Mutating a minibinder against a Bacteroidales winged helix-turn-helix protein

The surface this binder covers belongs to a winged helix-turn-helix domain-containing protein from Bacteroidales. It is mostly helical, with aromatic and aliphatic side chains, a few charges and an adjoining stretch of strand. The 83-residue minibinder meets it with its second and third helices.

Target sequence: MLKNDIGINAGVIWQILSEQEQLSLREIGELTNYKDVMIFYALGWLAREHKIKFLIREDITYVELVNSFNERYY

Starting binder: NPLSSSTKKKAKKQLKKIRKLAKKFKKDKSSKSFEKLVKAMEKLIEIYNKELEKSPSKDKAEIAQIFVTAVAKFIDLLDELLD

Nothing here is measured: the structures are predicted, and each outcome reflects how the model scores the interface. Every mutation is in the binder, and each mutant is compared with its parent, the best design up to that point.

1. Glutamate 42 to aspartate, in helix 2, scores far above the starting design. The glutamate only grazes the target's Tyr41, whereas the aspartate hydrogen-bonds to it and rests against the target's Val37. The charge is unchanged, so the gain probably comes from a shorter side chain placing the carboxylate better. This mutant becomes the parent.

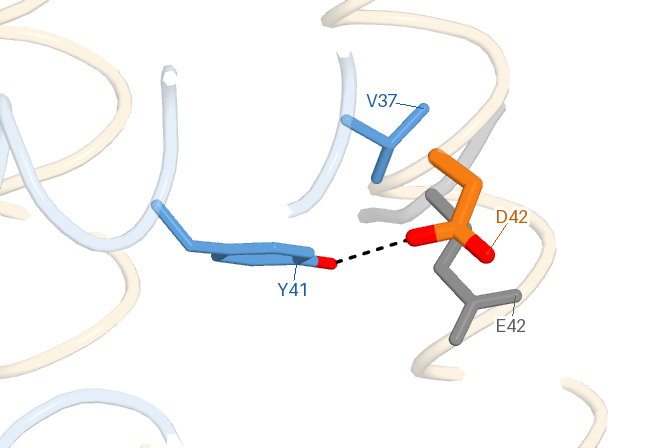
Glutamate 42 to aspartate, with the old side chain in gray, the new one in orange and the target's Val37 and Tyr41 in blue. Only one of the repeated predictions is pictured each time, with dashes for its possible hydrogen bonds; some don't hold up in repeat predictions, and the text doesn't count them.

2. With phenylalanine 67 changed to tryptophan in helix 3, the mutant is expected to be a far weaker binder. Both rings lie against the target's Phe40. The tryptophan also reaches target Leu43, and binder Val68 picks up target Gly44. Extra contact need not mean better fit, and the indole may be too bulky here.

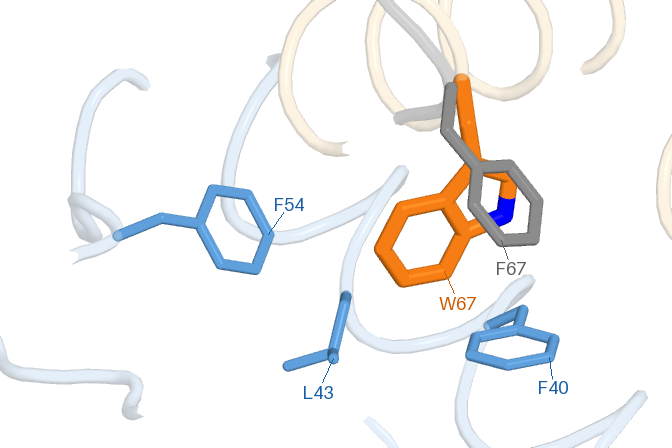
Phenylalanine 67 to tryptophan, beside the target's Phe40, Leu43 and Phe54.

3. Glutamine 65 to arginine scores below the parent. The arginine leans on Phe54 in the target's strand, which the glutamine only brushes. Holding a long, charged side chain there may carry a cost, but the contacts give no clear explanation.

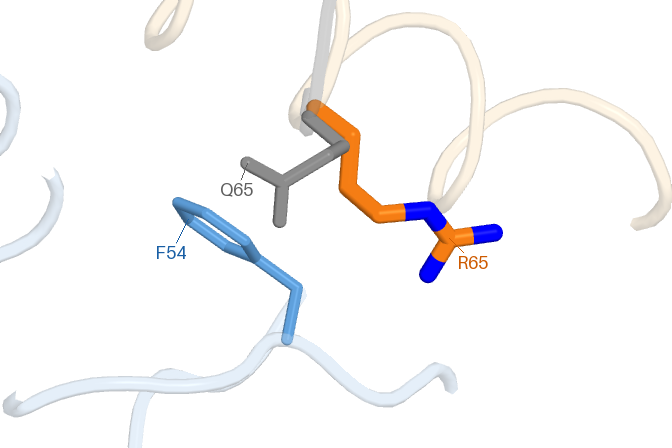
Glutamine 65 to arginine, with the target's Phe54.

4. Aspartate 42 to glutamate, valine 68 to threonine and isoleucine 75 to threonine together score far below the parent. The model can no longer place the binder with confidence. In the parent, Asp42 bonds to target Tyr41, Val68 sits against target Leu43, Ala47 and Phe54, and Ile75 meets target Ile6, Trp45 and Arg48. The mutant undoes the first gain and puts hydroxyls into two largely nonpolar sites, so the loss cannot be assigned to one change.

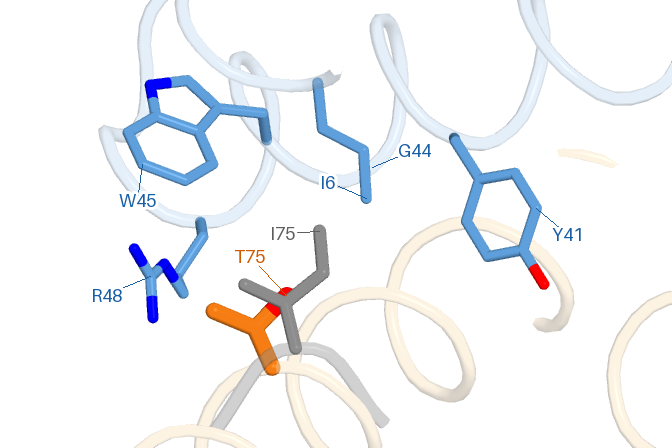
Isoleucine 75 to threonine, laid onto the parent's pose, with the target's Ile6, Tyr41, Gly44, Trp45 and Arg48.

5. A far weaker binder is expected from isoleucine 75 to asparagine. No reliable pose emerges, so there are no new contacts to read. Presumably a polar amide cannot replace the isoleucine's hydrocarbon against the target's Ile6, Trp45 and the aliphatic stem of Arg48.

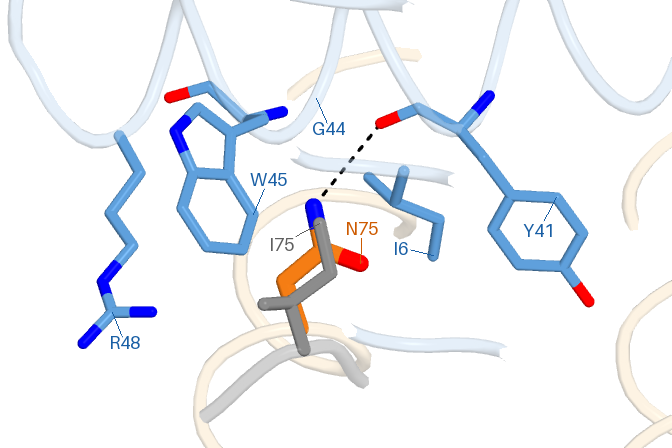
Isoleucine 75 to asparagine, among target residues including Ile6, Trp45 and Arg48.

6. The mutant combining glutamate 53 to lysine, serine 55 to alanine and phenylalanine 74 to alanine scores below the parent. Positions 53 and 55 have no consistent contact with the target before or after, while Ala74 hardly reaches the target's Tyr41, against which the phenylalanine rests. Nearby, binder Asp42 loses its hydrogen bond to that tyrosine and binder Val38 leaves target Leu2, though binder Met41 gains contact with that leucine and a backbone hydrogen bond to the tyrosine. The missing ring is a plausible cause, but it is not tested alone.

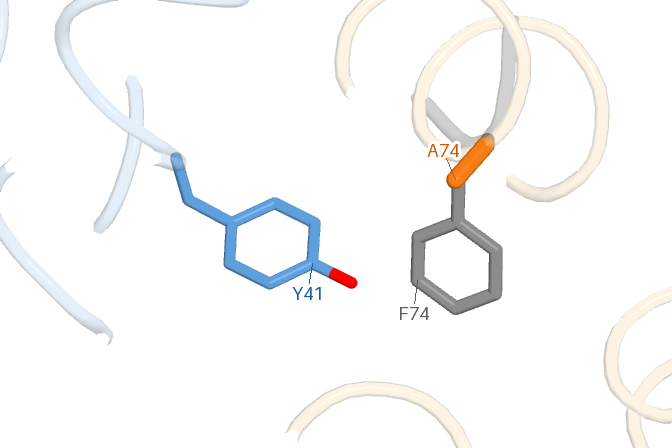
Phenylalanine 74 to alanine, next to the target's Tyr41.

7. Changing leucine 78 to lysine gives a score far below the parent's. The leucine only skims the target's Leu2, yet with lysine the binder's placement becomes uncertain. So light a contact hardly explains this. The leucine may support the binder's own helices, or a positive charge may sit badly near the target's Lys3.

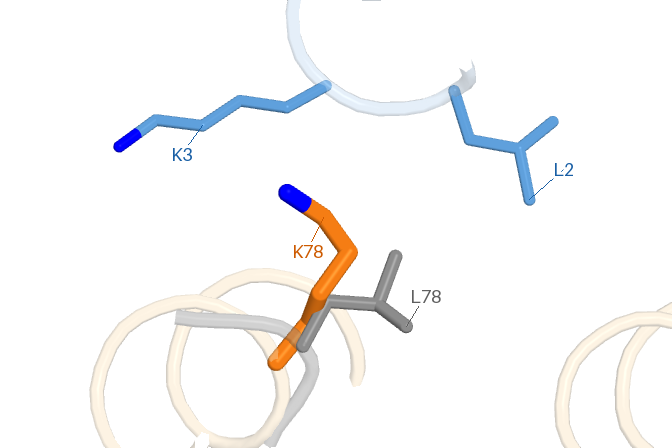
Leucine 78 to lysine, with the target's Leu2 and Lys3.

8. Aspartate 76 to phenylalanine is expected to make a much weaker binder. A salt bridge to the target's Arg48 gives way to simple packing against it, and binder Asp79 stops packing against target Lys3. The binder gains contacts elsewhere with target Phe40, Gly44 and Phe54, but these apparently cannot make up for the charge pair.

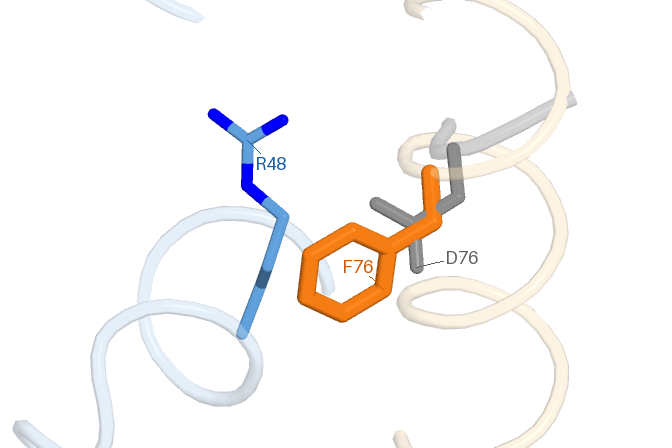
Aspartate 76 to phenylalanine, beside the target's Arg48.

9. Made together, isoleucine 45 to leucine, lysine 60 to methionine and valine 68 to alanine score far below the parent. The predicted complex is too uncertain to interpret. In the parent, Ile45 spans target Val37, Phe40 and Tyr41, Lys60 lies on target Ile56, and Val68 fills the space by target Leu43, Ala47 and Phe54. Alanine could leave a hollow and leucine's different branching could fit poorly, but these effects are not separated.

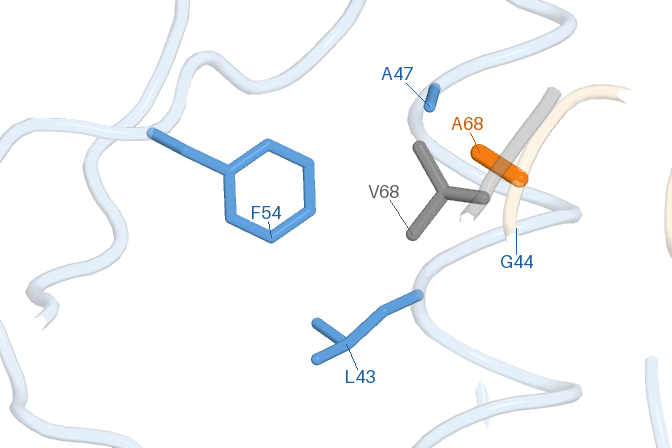
Valine 68 to alanine, with the target's Leu43, Gly44, Ala47 and Phe54.

10. On its own, isoleucine 75 to threonine scores far below the parent. Again there is no dependable pose, so this one mutation is enough for a loss like that of mutant 4, though its companions there may also do harm. Threonine keeps the beta branch but is smaller and polar, which suggests that the site by the target's Trp45 needs hydrophobic bulk.

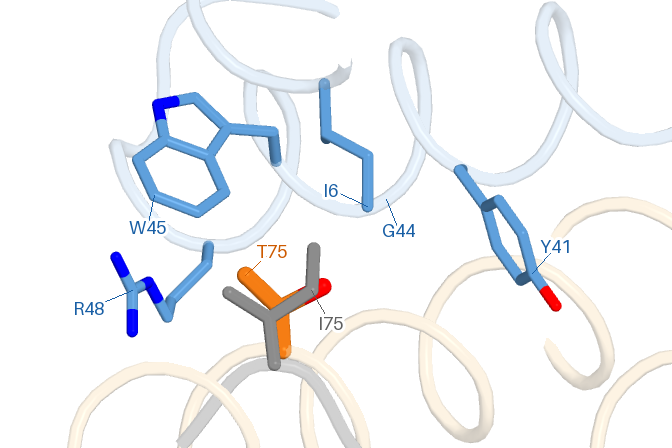
Isoleucine 75 to threonine, near target residues including Ile6, Trp45 and Arg48.

11. Phenylalanine 34 to leucine yields what is expected to be a weaker binder. Neither side chain holds a lasting contact with the target in this comparison, and other binder residues actually gain contacts with target Asp36, Phe40 and Phe54. The interface does not account for the drop, which may arise from packing within the binder.

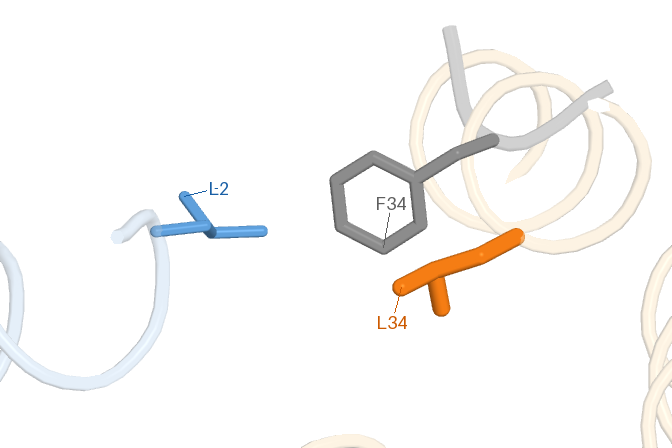
Phenylalanine 34 to leucine, with the target's Leu2.

12. Phenylalanine 67 to leucine scores far above the parent. The leucine keeps the contact with the target's Phe40, and binder Ser57 gains a hydrogen bond to the backbone of target Asp59. With leucine above phenylalanine and tryptophan below it, the likely reading is that a smaller side chain lets helix 3 settle better. Leu67 joins Asp42 in the new parent.

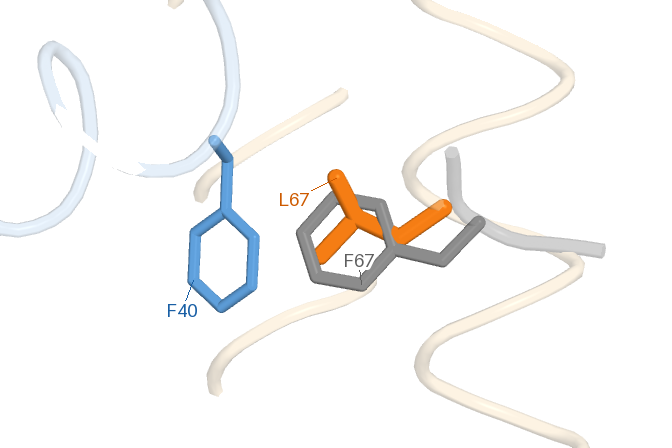
Phenylalanine 67 to leucine, beside the target's Phe40.

13. Valine 38 to isoleucine scores about level with the parent. The valine rests on the target's Leu2, while the isoleucine makes only glancing contact with target Met1 and Tyr41. This spot seems to tolerate either branched side chain, and the valine stays.

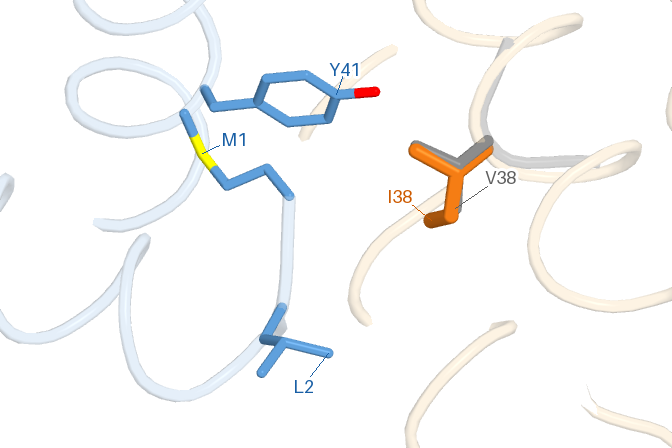
Valine 38 to isoleucine, with the target's Met1, Leu2 and Tyr41.

14. Alanine 61 to valine, glutamine 65 to asparagine and aspartate 83 to asparagine are together expected to give a stronger binder. Where Ala61 touches only the target's Ile56, Val61 covers Phe54, Leu55 and Ile56 along the target's strand. Asn65 draws back from target Phe54, which Gln65 leans on in this parent, and position 83 has no regular target contact either way. Binder Ser57 now hydrogen-bonds to the side chain of target Asp59 instead of its backbone, while binder Lys60 and Val68 gain target Ile56 and Gly44, respectively. Better coverage of the strand could explain the gain, but no mutation is isolated. All three are carried forward.

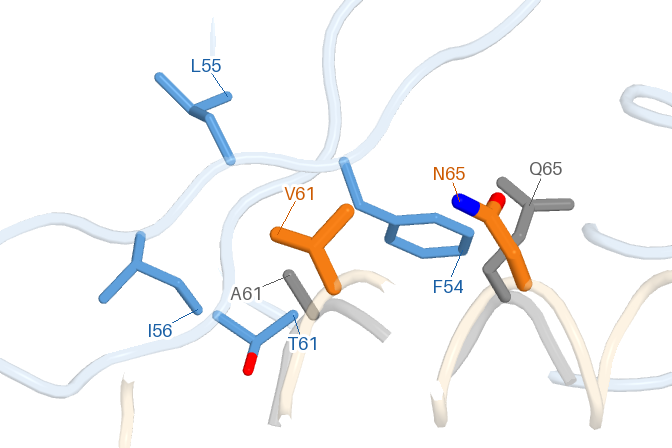
Alanine 61 to valine and glutamine 65 to asparagine, with the target's Phe54, Leu55, Ile56 and Thr61.

15. Methionine 41 to alanine, phenylalanine 74 to threonine and isoleucine 75 to leucine jointly score below the parent. The binder's Met41 and Phe74 both press on the target's Tyr41, whereas Ala41 scarcely reaches it and Thr74 has no persistent target contact. Leu75 keeps target Trp45 but exchanges target Arg48 for Ile6. Binder Phe34 and Val38 lose target Leu2, although binder Asp42 and Val71 add contacts with target Tyr41 and Phe40. Thinner packing around the tyrosine would agree with mutant 6, but the leucine may contribute too.

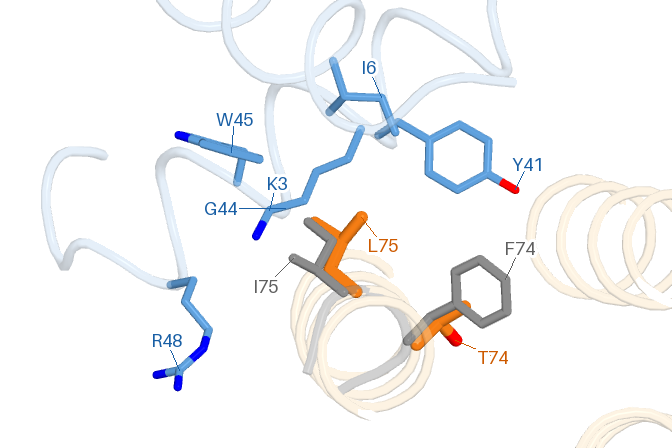
Isoleucine 75 to leucine and phenylalanine 74 to threonine, with target residues including Ile6, Tyr41, Trp45 and Arg48.

16. Leucine 37 to phenylalanine leaves the score essentially unchanged. Neither residue engages the target consistently, and the binder appears to accommodate the ring. The parent is kept.

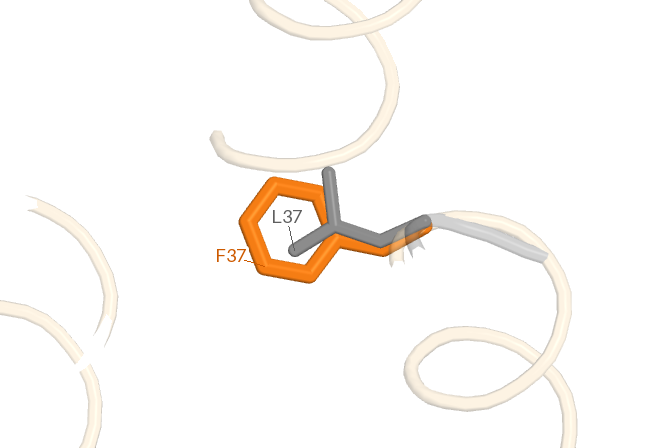
Leucine 37 to phenylalanine, with no target residue near enough to draw.

The best design is mutant 14, which scores far above the start and has a confidently predicted interface. It carries glutamate 42 to aspartate, alanine 61 to valine, glutamine 65 to asparagine, phenylalanine 67 to leucine and aspartate 83 to asparagine.

Final binder: NPLSSSTKKKAKKQLKKIRKLAKKFKKDKSSKSFEKLVKAMDKLIEIYNKELEKSPSKDKVEIANILVTAVAKFIDLLDELLN

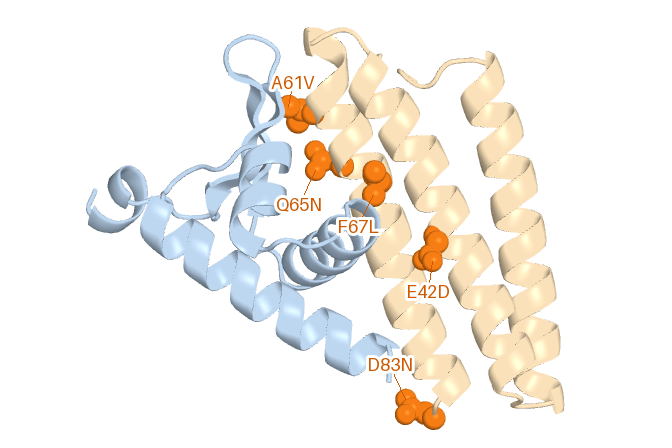
The final complex, with the target in pale blue, the binder in pale orange and the side chains that differ from the start as orange spheres.

Against this target, the predictions favor a hydrophobic stripe of moderately sized side chains along binder helix 3: Val61 on the target's strand, Leu67 on its Phe40, Val68 among its Leu43, Gly44, Ala47 and Phe54, and Ile75 on its Trp45 and Arg48. They also favor surrounding target Tyr41 with the binder's Met41, Ile45, Val71 and Phe74, with a short aspartate at binder position 42 supplying a hydrogen bond. The binder's Asp76 and Asp79 pair with target Arg48, and Asp79 also with target Lys3. Single mutations support the choices at 42, 67, 75 and 76, while the rest depend on combined mutations or modelled contacts. In the binder, the predictions argue against an aromatic ring at 67, a polar residue at 75, arginine at 65, lysine at 78 and trading the acid at 76 for a ring. They also favor keeping Phe34 and Leu78, which seem to matter more than their limited target contacts suggest.